# Fitting a nanobody to ElaA, one replacement at a time

The target was ElaA, a bacterial protein. The binder was a nanobody of 126 residues, numbered here sequentially along its chain. Everything below, structures and binding effects alike, came from model predictions, not from experiments.

Target sequence: MQWQSRRFSELSASTLYQLLRLRVDVFVVEQQCAYPELDGKDCHPDARHLLAYNDAGDLLAYARLLPPGLSYAEPSIGRVLVNPAFRQHGTGKALMKQAISLCQQYWPHQAIKIGAQEYLSSFYHALGFVAVSDMYLEDDIPHVDMLLSQQ

Starting design: QVQLVESGGGLVQAGGSLRLSCAVSGRSVSSLLSGWFRQAPGKEREFVATITGRLGNTLYADSVKGRFTISRDTAKNMVFLQMNSLKIEDTALYYCAVAFSSGVLPYDDEEAYAYWGQGTQVTVSS

Modelled complex:
């Protein structure tokens, strides 16, 4: 598994199209949830697009890393997905571990915040996140905010 | 609130067939990841099959591939598991499970599923 972390300005048009198509295919089409998935945060100069590839060059997984103050006071991880064509055990966990490591590198001495689907709380809890809000609906899907404390 | 009720289990001879049904209420199956899992006595629950909501793409455990077929009826809001060529090792409590797609967990992982039925027993005799 080969990792790349890119600023928006470092993405080719081809790579940007590929990752955005994957996000839309998963979060809008697969989830059947109509919303503005392209939310204007992708092009922030300090945003990072975390990409995982196999040796054949297929995009396996993606996450968006946002700086402090953009979505939350804390740096955040969002748009977390594994390509449906390549889903296997451990890929989502590996993606999140890499995302956490990069957030700690880019924005040291800060907690990391996510807005998670509520039923995935166990998955994120196993990575050290704890719930810090009551349940809320986002696009009619139950969510909870979770925080990974700094170490 | 999403609720699931399985039916169609029973006793069947090896080589026979059964069709399991799962009635889903509270949300359309067309917008849900839907799957079947099973648990034999003394064993952990294992993946059997899944079908995606929009495209209807399917995934099967290797042990059932070619013998079992997952399907759905979106008008009746039901999910089915057609089980053919049943073997003694298919004996288990069969669970229907659904979720909103998470994008992060594989469809054969039980943690990918938010709502579960009570299960229906399938017993295969020689």
């Amino acid at each position: 598994m080969q990792w790349q972390s890119r600023r928006f300005s470092e993405l080719s048009a081809s790579t940007l199209y590929q990752l955005l198509r994957l996000r839309v295919d998963v979060f809008v089409v697969e989830q059947q949830c109509a919303y503005p998935e392209l939310d204007g945060k992708d092009c922030h100069p300090d945003a990072r697009h975390l990409l995982a590839y196999n040796d054949a060059g297929d995009l396996l997984a993606y996450a968006r890393l946002l700086p402090p103050g953009l979505s939350y006071a804390e740096p955040s991880i969002g748009r977390v997905l594994v390509n449906p064509a390549f889903r296997q055990h451990g890929t989502g966990k590996a993606l999140m571990k890499q995302a956490i490591s990069l957030c700690q590198q880019y924005w040291p001495h800060q907690a990391i915040k996510i807005g998670a689907q509520e039923y995935l709380s166990s998955f994120y809890h196993a990575l050290g996140f704890v719930a810090v809000s009551d349940m809320y609906l986002e696009d009619d899907i139950p969510h909870v905010d979770m925080l990974l404390s700094q170490q | 609130q999403v609720q699931l009720v399985e039916s169609g289990g029973g006793l069947v001879q090896a080589g026979g067939s059964l069709r399991l049904s799962c009635a889903v209420s509270g949300r359309s199956v067309s917008s849900l990841l839907s799957g079947w899992f099973r648990q034999a006595p003394g064993k952990e629950r294992e993946f059997v099959a899944t079908i995606t909501g929009r495209l209807g793409n399917t995934l099967y455990a290797d042990s059932v591939k070619g013998r079992f077929t997952i399907s759905r009826d979106t008008a009746k809001n039901m999910v089915f598991l057609q089980m053919n060529s049943l073997k003694i090792e298919d004996t288990a409590l069969y669970y229907c499970a659904v979720a909103f797609s998470s994008g992060v967990l594989p469809y054969d992982d039980e943690e990918a599923y938010a709502y579960w039925g009570q299960g229906t027993q399938v017993t295969v005799s020689s």

In its modelled pose, the starting design leaned mostly on its long CDR3 loop. Near the loop's start, the binder's F100 rested on the target's I141, and S101 hydrogen-bonded to the target's E30. In the middle, the binder's G103 paired backbone to backbone with the target's V82, while V104 and L105 lay against a nonpolar patch that included the target's L120 and F123. Further along, P106, Y107, D108 and D109 met the target's loop around R87, Q88 and H89. The other two loops did less: S30 and S31 in CDR1 and R54 in CDR2 all touched the target's Q32.

Each design below changed one or two residues of the parent, the best design so far.

## 1. G53Q + F100R

G53, in CDR2, made no lasting contact with the target. F100, in CDR3, packed against the target's I141. Together, the two replacements improved predicted binding, and both were carried forward. Q53 hydrogen-bonded through its side chain to the backbone of the target's E30. R100 stayed against I141 and added side-chain hydrogen bonds to the backbone of Q31 and Q32. A likely reason is that two longer polar side chains could reach exposed backbone on the target. The pair was not separated, so neither can claim the credit.

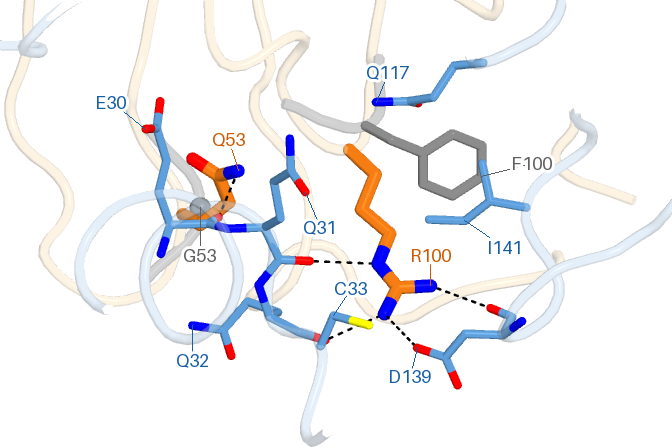
G53Q and F100R near the target's E30, Q31, Q32 and I141, with old side chains gray, new ones orange and target residues blue. Dashes in these pictures mark polar contacts in a single prediction; the text goes by what most predictions agree on, which may be fewer bonds.

## 2. S101Y + Y107L

Both residues sat in CDR3. S101 hydrogen-bonded to the target's E30, and Y107 did the same to E30 and R87. Predicted affinity rose with this pair, which became part of the parent. The binder shifted somewhat on the target. Y101 now lay against V26 and E30, L107 rested on P84, and the binder's unchanged T52 picked up a hydrogen bond to E30. Perhaps the added nonpolar contact outweighed the hydrogen bonds given up, though the shift makes cause hard to assign.

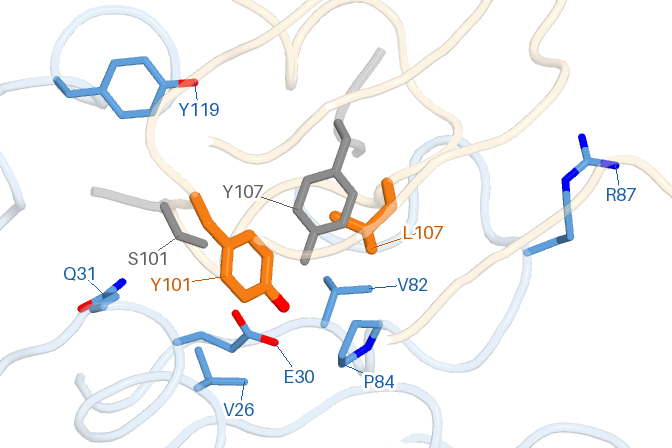
S101Y and Y107L near the target's V26, E30, P84 and R87.

## 3. Q53K + P106I

Q53 held the target's E30 through both its side chain and its own backbone. P106, in CDR3, packed on the target's V82 and Q88. This design was predicted to impair binding severely, and the parent stayed as it was. K53 kept its backbone hydrogen bond to E30 but lost the one made by the side chain. I106 turned to L120 and F123 as the pose shifted, and Y101 left V26. Lysine's positive charge might have been expected to suit the acidic E30, so charge alone does not explain the result.

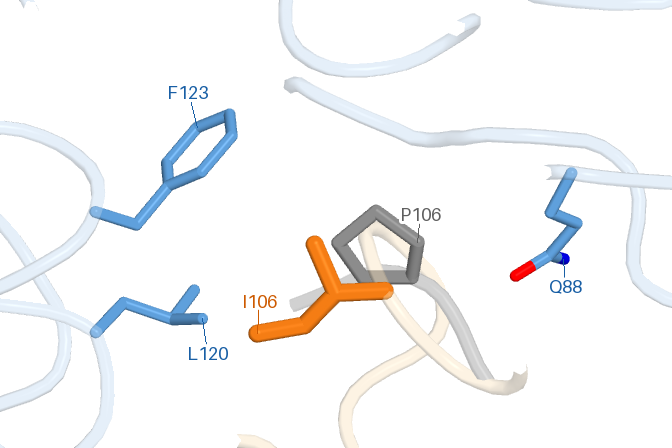
P106I near the target's Q88, L120 and F123, with the old binder laid onto the new pose.

## 4. G103P + V104T

G103 paired with the backbone of the target's V82, at the centre of CDR3. Its neighbour V104 packed on V80, L120 and F123. Predicted binding was improved, and both replacements were kept. P103 preserved the backbone pairing and also packed on V26, F27 and Q31. T104 stayed against L120 and F123 while its side chain hydrogen-bonded to the backbone of V80. Proline probably helped by offering nonpolar surface where glycine has no side chain, but the share owed to each replacement is unknown.

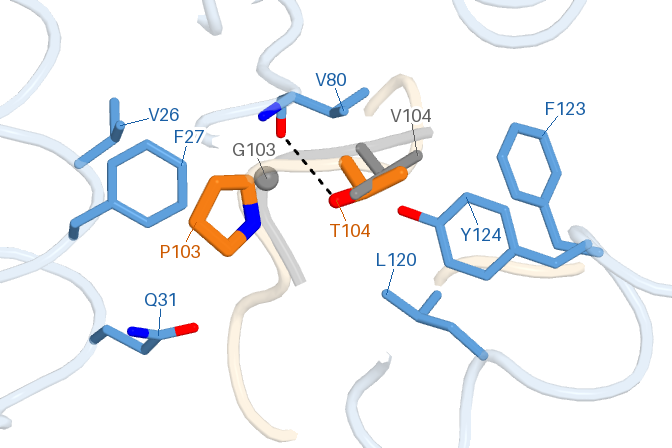
G103P and V104T near the target's V26, F27, V80, L120 and F123.

## 5. L59Q + Y101E

L59, in CDR2, packed on the target's F86 and R87, while Y101 lay against V26 and E30. Predicted affinity was far lower with both replaced, so neither was adopted. The model gave no reliable placement for this variant, which leaves its new contacts unknown. One plausible problem is that E101 would bring a negative charge towards the target's own acidic E30. Losing the nonpolar L59 may also have mattered.

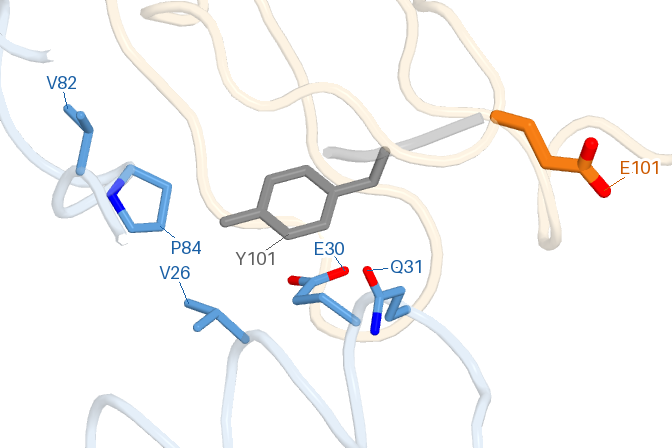
Y101E near the target's V26, E30 and P84, with the variant laid onto the earlier design's pose.

## 6. N57T

This replacement was made alone. N57, in CDR2, had only a marginal contact with the target's E30 and P84. The change was predicted to improve binding, and T57 joined the parent. The new side chain packed on P84 and A85. Threonine's methyl group is a reasonable match for these two nonpolar residues, whereas asparagine's amide is wholly polar at its tip. With nothing else altered, the predicted gain belongs to this position.

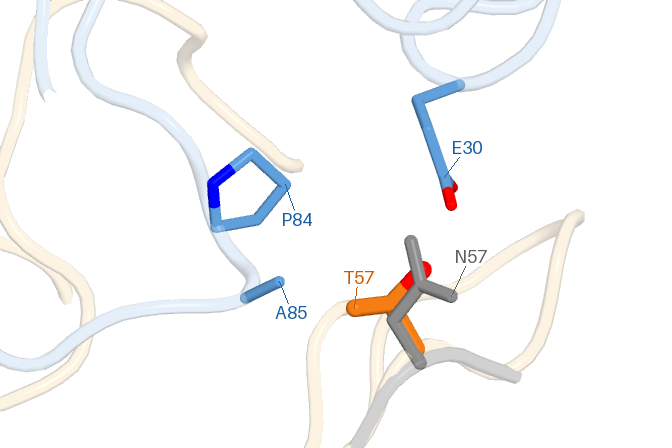
N57T near the target's E30, P84 and A85.

## 7. T57V + D108W

T57 packed on the target's P84 and A85. D108, in CDR3, formed a salt bridge with R87 and a side-chain hydrogen bond to the backbone of Q88. Predicted binding was strongly reduced, and the parent was retained. V57 kept the contacts of T57. W108 spread over V82, F86, R87 and Q88, but it could not replace the salt bridge, because tryptophan carries no charge. That loss is the likelier cause, though the two changes were not tested apart.

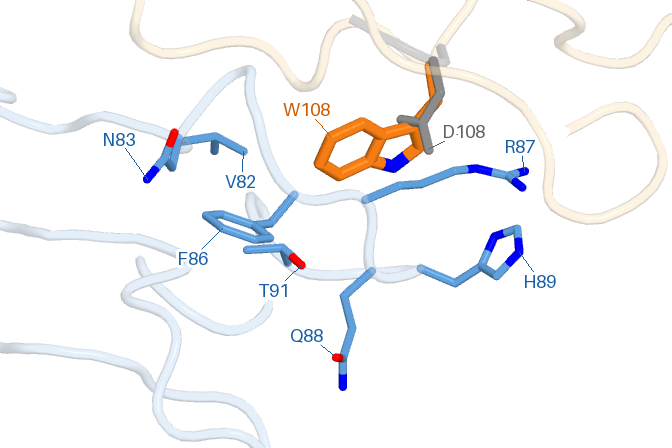
D108W near the target's V82, F86, R87 and Q88.

## 8. L105R

Here again a single residue changed. L105, in CDR3, packed on the target's L120. Predicted affinity fell sharply, and the replacement was dropped. R105 found no lasting contact, and the neighbouring T104 lost both its hydrogen bond to V80 and its packing on L120. A charged side chain is a poor substitute for a nonpolar one beside leucine, which probably accounts for much of the drop.

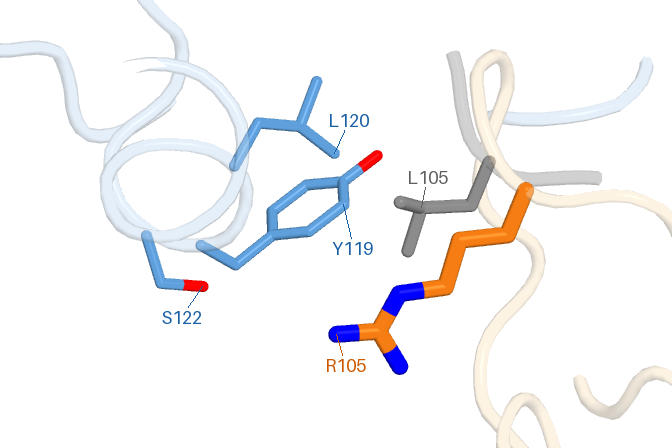
L105R near the target's Y119, L120 and S122.

## 9. T52N + R54A

Both positions lay in CDR2. T52 hydrogen-bonded to the target's E30 and packed on it. R54 packed on V29, E30 and Q32, and its backbone also hydrogen-bonded to E30. The pair was predicted to impair binding by a wide margin, so the parent did not change. No dependable pose emerged, and the new contacts cannot be described. Alanine's short side chain would probably give up much of the surface that R54 covered, but the effect of T52N remains unresolved.

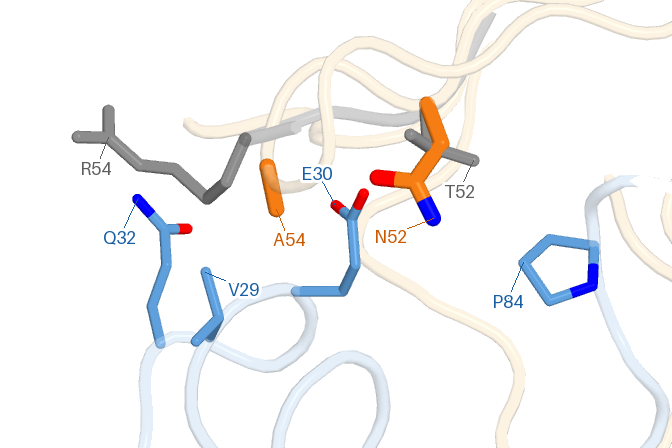
T52N and R54A near the target's V29, E30 and Q32, with the variant laid onto the earlier design's pose.

## 10. L59W + P103K

L59 packed on the target's F86 and R87. P103 packed on V26, F27 and Q31 and kept its backbone pairing with V82. With both replaced, predicted binding was much reduced, and neither change was taken up. The model again failed to place the variant reliably. Lysine would put a charge where a compact nonpolar side chain had rested against V26 and F27, a plausible source of trouble. Whether the bulk of W59 added to it cannot be told.

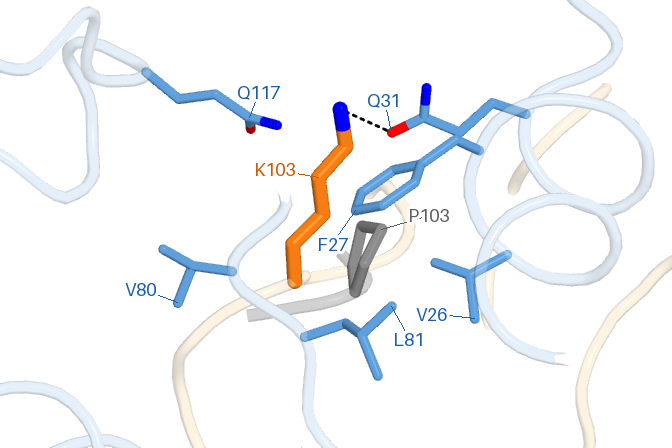
P103K near the target's V26, F27 and Q31.

## 11. Y101R + P103G

Y101 lay against the target's V26 and E30, and P103 against V26, F27 and Q31. Predicted affinity dropped a long way, leaving the parent in place. R101 swung to Y119 and I141. G103 kept the backbone pairing with V82 but lost all the packing. Elsewhere, the binder's S102 gave up its hydrogen bond to Y119. The likely lesson is that the backbone pairing could not make up for the lost side-chain contact around V26.

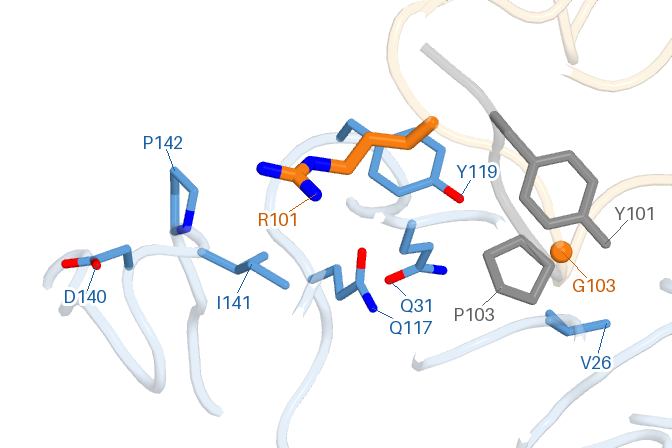
Y101R and P103G near the target's V26, Q31, Y119 and I141.

## 12. Q53G + S102P

Q53 hydrogen-bonded through its side chain to the target's Q32 and to the backbone of E30. S102, in CDR3, hydrogen-bonded to Y119. This design had far lower predicted affinity, and the parent carried on unchanged. G53 kept only its backbone hydrogen bond to E30, and P102 made slight contact with Q31 and Y119. Neither new side chain can hydrogen-bond, which probably explains part of the loss.

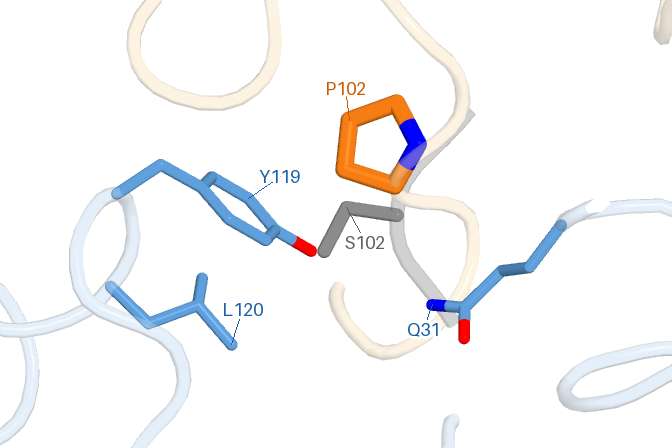
S102P near the target's Q31, Y119 and L120.

## 13. S31T + P106S

S31, in CDR1, hydrogen-bonded to the target's Q32, and P106 packed on Q88. Predicted binding suffered a large reduction, and both replacements were set aside. T31 still packed on Q32 but no longer hydrogen-bonded to it, while S106 held no lasting contact. Y101 also came away from V26 and E30. Serine offers less nonpolar surface than proline, which may have contributed, but these contacts do not fully explain so large a fall.

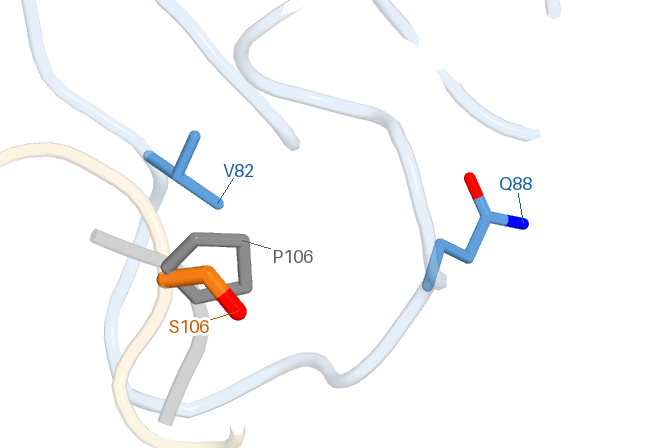
P106S near the target's V82 and Q88.

## 14. L55D + T104L

L55, in CDR2, packed on the target's D25, V29 and E30. T104 hydrogen-bonded to the backbone of V80 and packed on L120 and F123. The pair was predicted to impair binding greatly, and the parent was left alone. D55 made no lasting contact, L104 packed on V80 and F123 without the hydrogen bond, and the whole pose moved. Repulsion is a likely factor, since D55 placed a negative charge near the acidic D25 and E30.

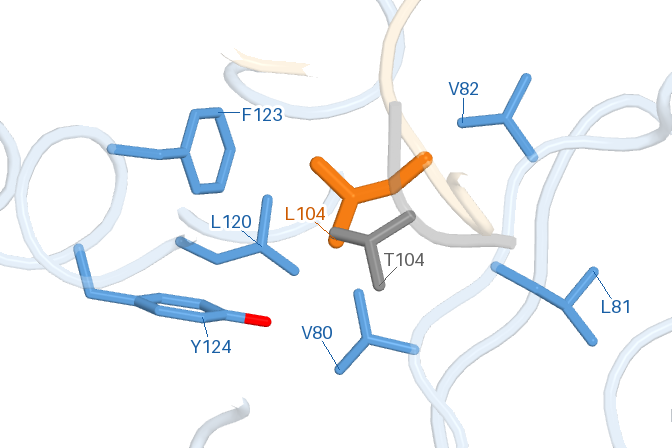
T104L near the target's V80, L120 and F123.

## 15. L55Y

This time L55, packed on the target's D25, V29 and E30, was replaced alone. Predicted binding was essentially unchanged, so the parent kept its leucine. Y55 held all the earlier contacts and added a hydrogen bond to D25. Meanwhile, the binder's T57 lost its packing on P84 and A85, which may have offset the gain.

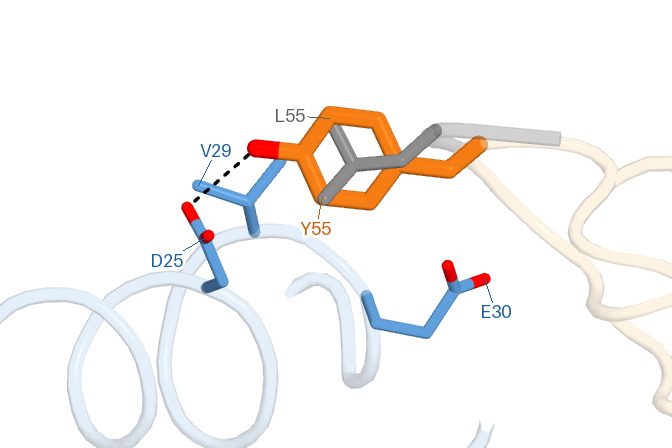
L55Y near the target's D25, V29 and E30.

## The best design

The best design overall was the parent that emerged from design 6. It carried G53Q, N57T, F100R, S101Y, G103P, V104T and Y107L, and its predicted binding was far better than that of the starting design.

Final design: QVQLVESGGGLVQAGGSLRLSCAVSGRSVSSLLSGWFRQAPGKEREFVATITQRLGTTLYADSVKGRFTISRDTAKNMVFLQMNSLKIEDTALYYCAVARYSPTLPLDDEEAYAYWGQGTQVTVSS

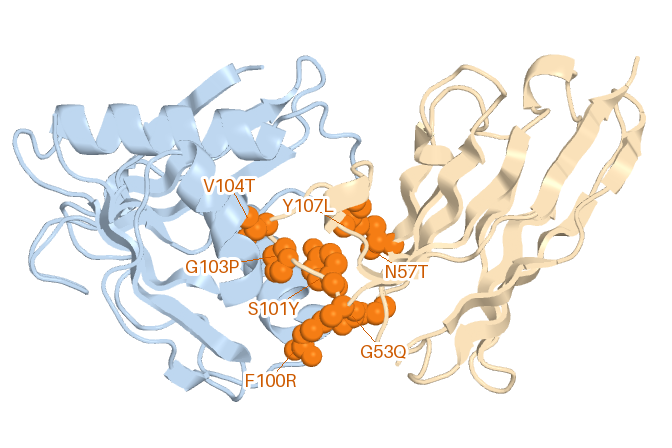
The whole final complex, with the target pale blue, the binder pale orange and the side chains that differ from the start shown as orange spheres.

## What this target wants from a binder

The predictions favor a CDR3 that presents nonpolar surface at its centre. L105 should stay nonpolar against the target's L120, the clearest lesson here because L105R was tested alone. P103 and Y101 appear to serve the area around V26, where charged replacements fared badly, although always in company with another change. T104 seems to suit its place by combining a hydrogen bond to V80 with packing on L120 and F123.

Around the target's acidic E30, the predictions favor CDR2 side chains that hydrogen-bond or pack closely, as T52, Q53 and R54 do. An added negative charge is best avoided there. Position 55 accepted leucine or tyrosine equally well, while aspartate appeared in a design that failed badly. At position 57, threonine was preferred to asparagine beside P84 and A85.

At the target's R87, an acidic side chain such as D108 looks worth keeping for its salt bridge. L59 and P106 are also safer left alone, since both replacements tried at each came with large predicted losses, though never in isolation. R100 is less certain: it arrived with an improvement but had no lasting contact in the final model.